# Designing an antibody against Cas2

How do you grip a surface that mixes charges with oily side chains? On the bacterial CRISPR-associated endoribonuclease Cas2, this site spans helices, strands and loops, with acidic and basic residues scattered among nonpolar ones. A binder must cover the nonpolar parts without stranding the charges away from water. Here the binder is an antibody Fv, and every structure and outcome is computed, so binding is a model's prediction rather than a measurement.

Target: MMFVLVAYDISDTSRRNRVAKILSSCGERVNFSVFECEFKKAEIFRKLKRELKGAIRPKEDHVRYYPICRKCRNKISVQGYGGTTGHETVRFA

Starting antibody: VH: QVQLQQSGAEVMKPGASVKISCKGTGYTFTDFNMEWVKQRPGHGLERIGEIDLENGKANYNEKFRGKATFTADKSSKTAYMQLSSLTSEDSAVYYCARADRYINALVYWGQGTSVTVSS VL: DVLMTQTPLSLPVSLGDQASISCRSSQSLKNTYGYILLEWYLQKPGQSPKLLIYKVSKRLSGVPDRFSGSGSGTDFTLKISRVEAEDLGVYYCFQDQETPPTFGGGTKLEIK

H: and L: mark the antibody's heavy and light chains, each numbered sequentially, and residues without a prefix belong to Cas2. Each candidate is built from the best design so far and compared with it.

1. What happens with N to D at position H:59, Y to F at L:33 and Y to S at L:35? H:N59 grazes N17. In the CDR-L1 loop, L:Y33 lies against C26, I44, K47, L48 and E51, hydrogen bonding to E51 and the K47 backbone. L:Y35 covers S25 through G27 and shares a backbone hydrogen bond with S25. Result: Computed binding goes down, and no reliable pose emerges. Losing a hydroxyl at one position and a ring at another may loosen the loop's hold, but the three effects cannot be separated.

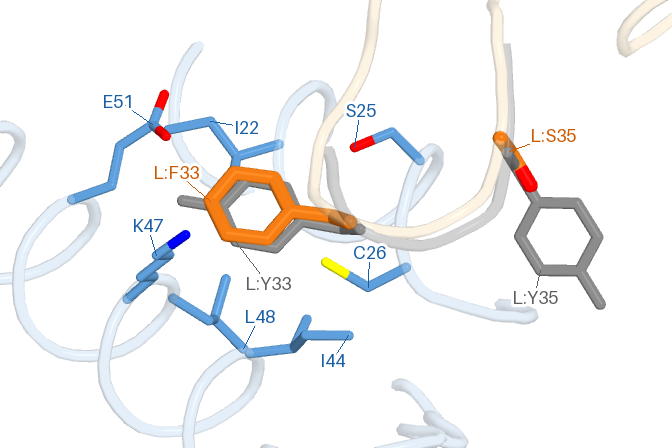
Y to F at L:33 and Y to S at L:35 near S25, C26, I44 and E51, with old side chains gray, new ones orange and target residues blue. Each close-up shows one of several predicted models, with close polar atoms joined by dashes; only those that persist from model to model count as bonds in the text.

2. How about N to T at position H:59, R to Q at H:101 and L to F at L:60? H:R101, in CDR-H3, rests on F32 and makes a backbone hydrogen bond to E88. H:N59 and L:L60 only brush N17 and H87, respectively. Result: The candidate underperforms in silico and cannot be placed with confidence. Shorter, polar glutamine may cover F32 poorly, though either other mutation could be responsible.

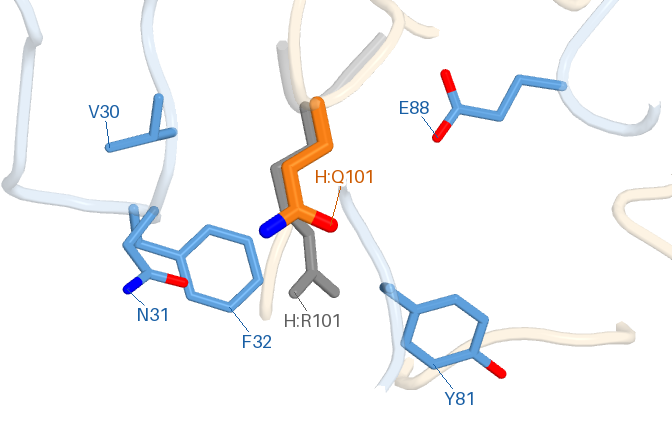
R to Q at H:101, with V30, N31, F32, Y81 and E88.

3. What comes of D to N at position H:52, S to A at L:61 and T to N at L:99? H:D52, in CDR-H2, touches T13 and forms a salt bridge with R16. L:S61 skims H87, and L:T99 skims K21. Result: Computed binding drops, leaving the pose uncertain. Neutral asparagine cannot form the salt bridge, a plausible but unisolated cause. The starting design remains in place.

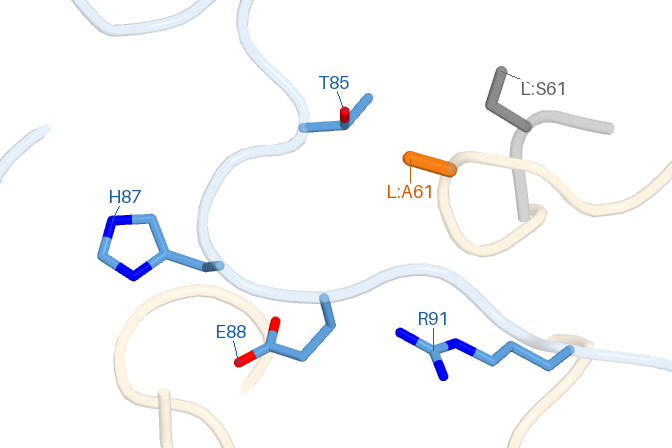
S to A at L:61, with T85, H87, E88 and R91.

4. What follows from R to M at position H:101, Y to W at H:102 and D to R at L:96? H:R101 sits on F32, while its neighbor H:Y102 contacts R29, V30, Y81, G82 and G86. L:D96, in CDR-L3, pairs with the charge of K21. Result: This candidate outperforms the start in silico and becomes the best design so far. H:M101 lies against R29 and F32, with a backbone hydrogen bond to R29, and H:W102 spreads across R29 through F32. L:R96 has no lasting contact, while H:D31 gains a salt bridge to R16. Better nonpolar coverage of the strand may outweigh the lost K21 pairing, although no single mutation can take the credit.

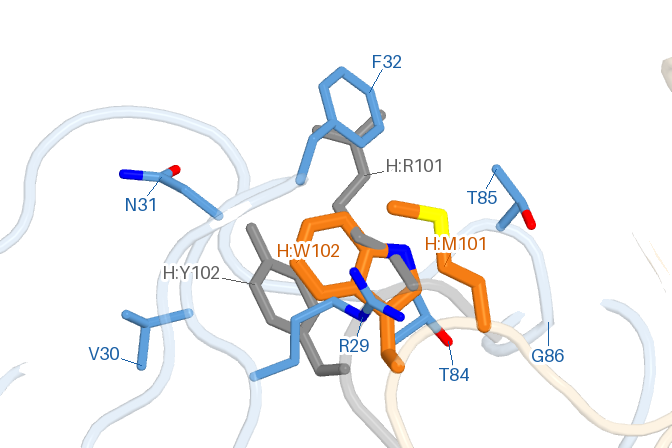
Y to W at H:102 and R to M at H:101, with R29, V30, N31 and F32.

5. How does the design respond to W to G at position H:102 and N to H at L:31? The tryptophan covers R29 through F32, and L:N31 hydrogen bonds to the S25 backbone. Result: Computed binding falls sharply, with no dependable pose. Glycine removes the whole ring system and makes the loop more flexible, which probably matters, but the histidine may contribute too.

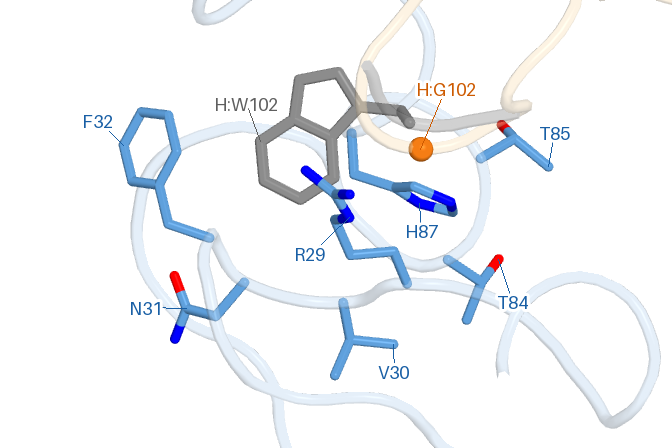
W to G at H:102, with R29, V30, N31, F32 and H87.

6. What does G to K at position L:34 do? This glycine sits between the two CDR-L1 tyrosines and makes no consistent contact with Cas2. Result: Computed binding goes up, and the lysine is kept. L:K34 forms a salt bridge with E38 and a backbone hydrogen bond with S25. Nearby, L:T32 gains a hydrogen bond to K47, and L:Y33 reaches S25 and F39. A long, positive side chain seems to suit this spot because an acidic partner lies within reach.

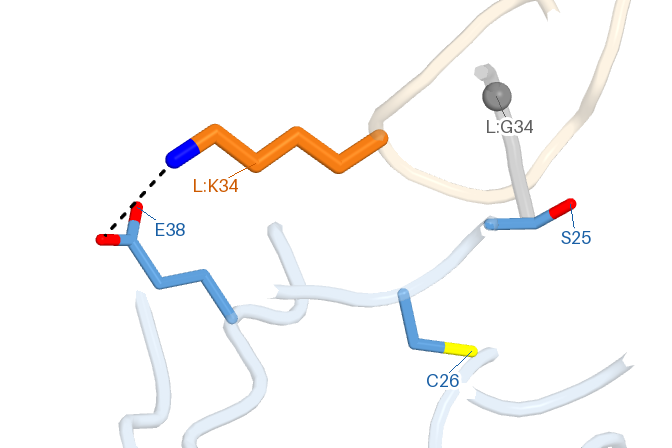
G to K at L:34, with S25, C26 and E38 and the old binder overlaid on the new pose.

7. What about E to D at position H:54? The CDR-H2 glutamate rests against T13 and hydrogen bonds to it. Result: The mutant outperforms in silico and is carried forward. H:D54 still touches T13, but loses the hydrogen bond and lies near the like-charged D12, so its own contacts do not explain the gain. Small shifts elsewhere may help: H:N55 hydrogen bonds to S14, L:K34 meets C26, and L:V63 meets F92.

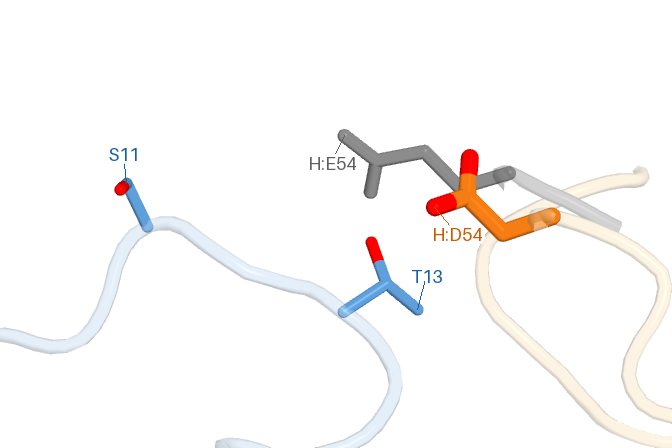
E to D at H:54, with S11 and T13.

8. What is the effect of W to F at position H:102? The tryptophan now touches H87 as well as R29 through F32. Result: Computed binding goes down, so tryptophan stays. H:F102 contacts only R29 and G83, and H:D100 ends up near the like-charged E88, although H:R98 gains a salt bridge there. This single mutation suggests that being aromatic is not enough, and that the broader double ring is what spans the strand.

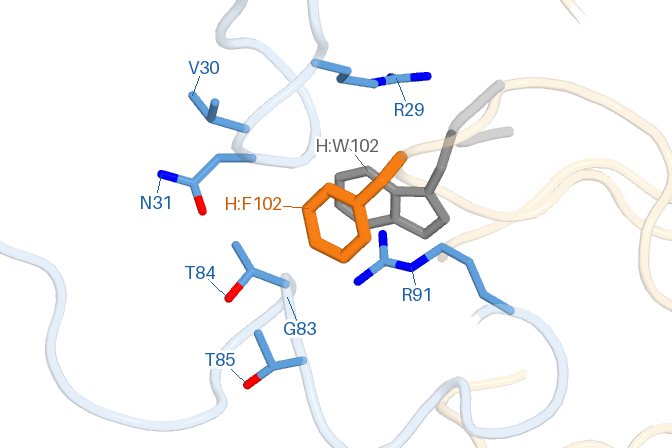
W to F at H:102, with R29, V30, N31 and G83.

9. Where do D to N at position H:52, D to N at H:100 and Y to L at L:33 lead? H:D52 now hydrogen bonds to S14, and H:D100 grazes V90. L:Y33 contacts S25, C26, F39, I44, K47 and L48, with hydrogen bonds to E51 and the L48 backbone. Result: The candidate underperforms in silico by a wide margin. H:N100 gains a hydrogen bond to E88, while H:N52 touches S14 without bonding to it. L:L33 keeps only S25, C26 and F39. Its lost reach to the helix bearing I44 and E51 is a likely cost, though not isolated here.

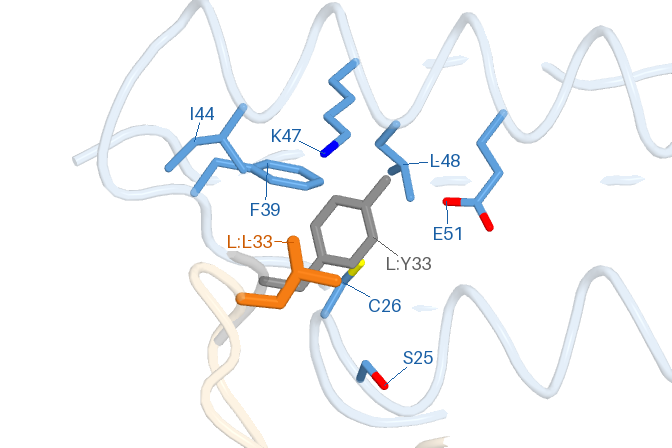
Y to L at L:33, with S25, C26, F39, I44, L48 and E51.

10. How does Y to E at position L:35 fare? Besides its backbone bond to S25, the tyrosine lies over S25, G27 and E28 and hydrogen bonds to E28. Result: There is a steep fall in computed binding, and no trustworthy pose. Glutamate gives up the flat ring and would put a negative charge beside E28, probably turning attraction into repulsion.

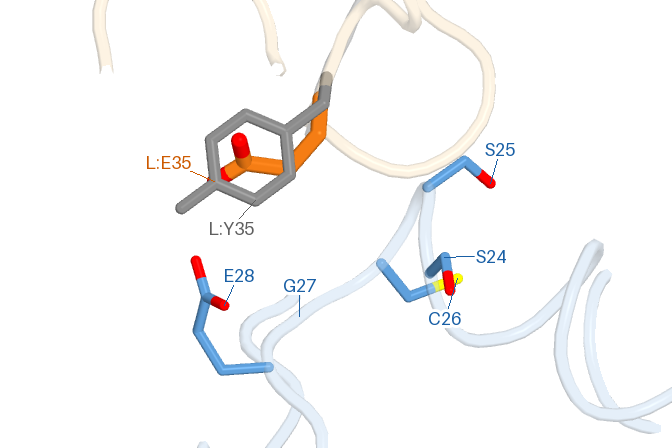
Y to E at L:35, with S24, S25, C26, G27 and E28.

11. What happens with A to I at position H:99 and L to F at L:37? H:A99, in CDR-H3, has no persistent target contact, and L:L37, in CDR-L1, now only brushes S25. Result: Computed binding rises, and both mutations are kept. L:F37 settles against K21, S24 and S25, while H:I99 still makes no regular contact. H:T30 and H:D31 also gain backbone hydrogen bonds to T13 and R16, respectively. The larger ring plausibly fills space against the helix, but an indirect effect of the isoleucine is possible.

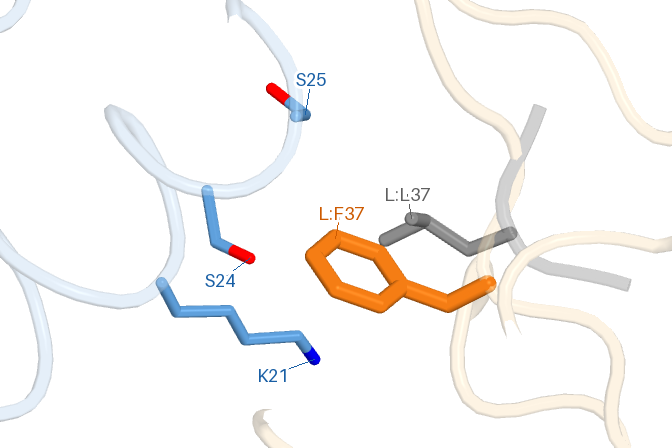
L to F at L:37, with K21, S24 and S25.

12. What comes of L to P at position H:53, I to V at H:103 and N to S at L:31? H:L53 has no stable contact with Cas2, H:I103 skims H87, and L:N31 skims S25. Result: The trio outperforms in silico, giving a new best design so far. H:P53 and H:V103 make no sustained contact, and L:S31 still just grazes S25. Contacts do not account for the gain; proline stiffening CDR-H2 is one untested possibility.

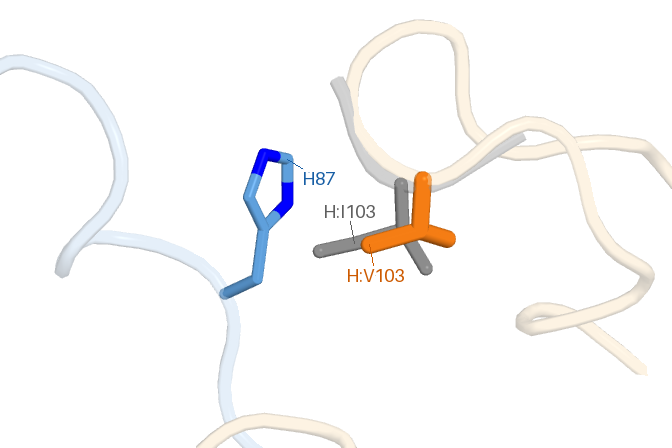
I to V at H:103, with H87.

13. How about M to L at position H:101, Y to V at L:33 and K to R at L:34? H:M101 rests on R29 and F32. L:Y33 contacts S25, C26, I44 and L48 and bonds to E51, while L:K34 touches S25 and C26 and pairs with E38. Result: Computed binding goes down heavily, and the model finds no convincing pose. Leucine and arginine keep the general chemistry of their predecessors, so the much shorter valine is the main suspect, though all three could contribute.

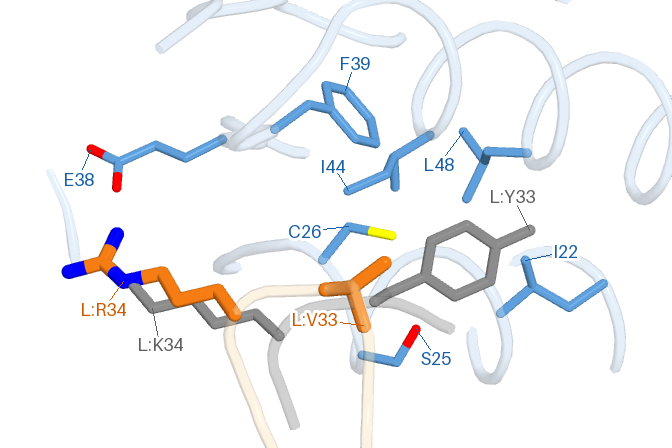
Y to V at L:33 and K to R at L:34, with S25, C26, E38, I44 and L48.

14. What does Y to S at position L:33 do alone? The tyrosine stretches from S25 and C26 to I44, L48 and E51. Result: This mutant badly underperforms in silico. L:S33 hydrogen bonds to S25 and touches C26, but loses the second helix entirely. A hydroxyl is apparently insufficient without a ring to cover I44 and L48 and carry it to E51, which fits the leucine and valine candidates too.

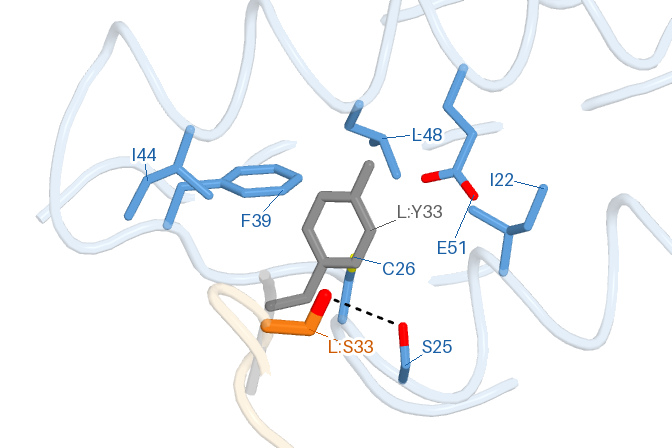
Y to S at L:33, with S25, C26, I44, L48 and E51.

15. What follows when Y to S at position L:33 is paired with F to M at L:37? The tyrosine links the two helices, and the phenylalanine covers K21, S24 and S25. Result: Computed binding is again far below that of the best design so far. Both new residues contact only S25, and added contacts elsewhere, including L:T32 with I44, do not compensate. Serine alone already causes a large predicted loss, so methionine's share is unclear.

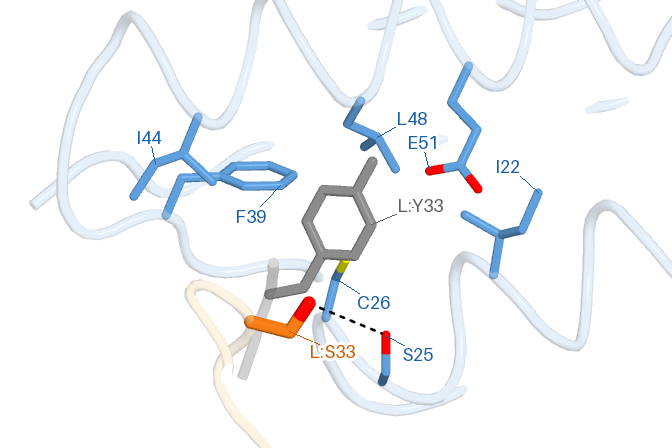
Y to S at L:33, with S25, C26, F39, I44, L48 and E51.

16. What is the effect of D to L at position H:31 and Y to V at H:108? H:D31, in CDR-H1, holds R16 through a salt bridge and a backbone hydrogen bond. H:Y108, in CDR-H3, has no regular target contact. Result: Computed binding is essentially level, and neither mutation is kept. H:L31 retains the backbone bond, and H:V108 makes no steady contact. The salt bridge may be worth little, unless the two mutations offset each other.

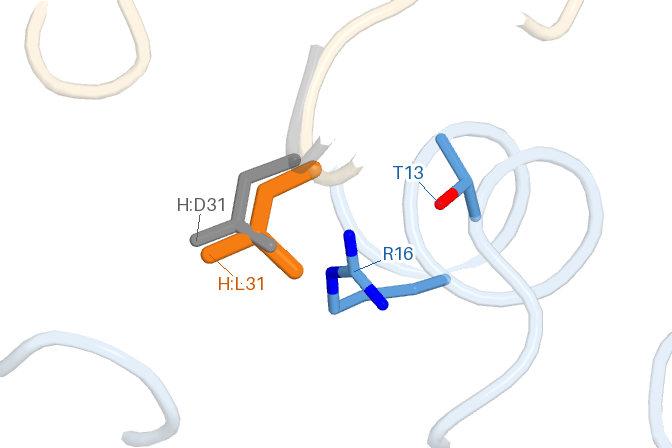
D to L at H:31, with T13 and R16.

The best design overall is candidate 12, which also carries the mutations from candidates 4, 6, 7 and 11. It far outperforms the start in silico, and its interface is predicted with confidence.

Final antibody: VH: QVQLQQSGAEVMKPGASVKISCKGTGYTFTDFNMEWVKQRPGHGLERIGEIDPDNGKANYNEKFRGKATFTADKSSKTAYMQLSSLTSEDSAVYYCARIDMWVNALVYWGQGTSVTVSS VL: DVLMTQTPLSLPVSLGDQASISCRSSQSLKSTYKYIFLEWYLQKPGQSPKLLIYKVSKRLSGVPDRFSGSGSGTDFTLKISRVEAEDLGVYYCFQRQETPPTFGGGTKLEIK

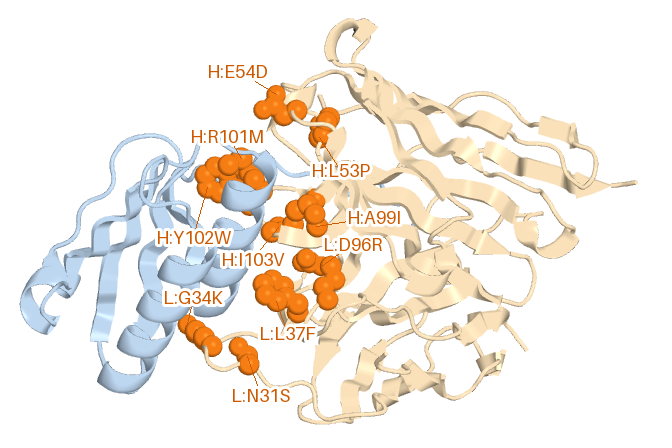
The final complex, with Cas2 pale blue, the antibody pale orange and side chains that differ from the start as orange spheres.

So what does Cas2 want from a binder? The predictions favor large rings backed by well-placed polar groups, chiefly in CDR-L1 and CDR-H3. They favor tyrosine at L:33 to cover I44 and L48 and bond to E51, lysine at L:34 to pair with E38, and tyrosine at L:35 to lie over G27 and bond to E28. At H:102, they favor tryptophan spanning R29 through F32.

Methionine at H:101 against F32 and phenylalanine at L:37 against the K21 to S25 helix also feature in the favored design, though neither was tested alone. Around the edge, L:K55 bonds to S24, L:K58 pairs with E28, and H:D52 bonds to S14, while the charge at H:31 appears negotiable. The predictions argue against shrinking the side chains at L:33 or H:102, or placing an acid at L:35 beside E28. Polar contacts gained elsewhere do not make up for lost ring coverage in these models.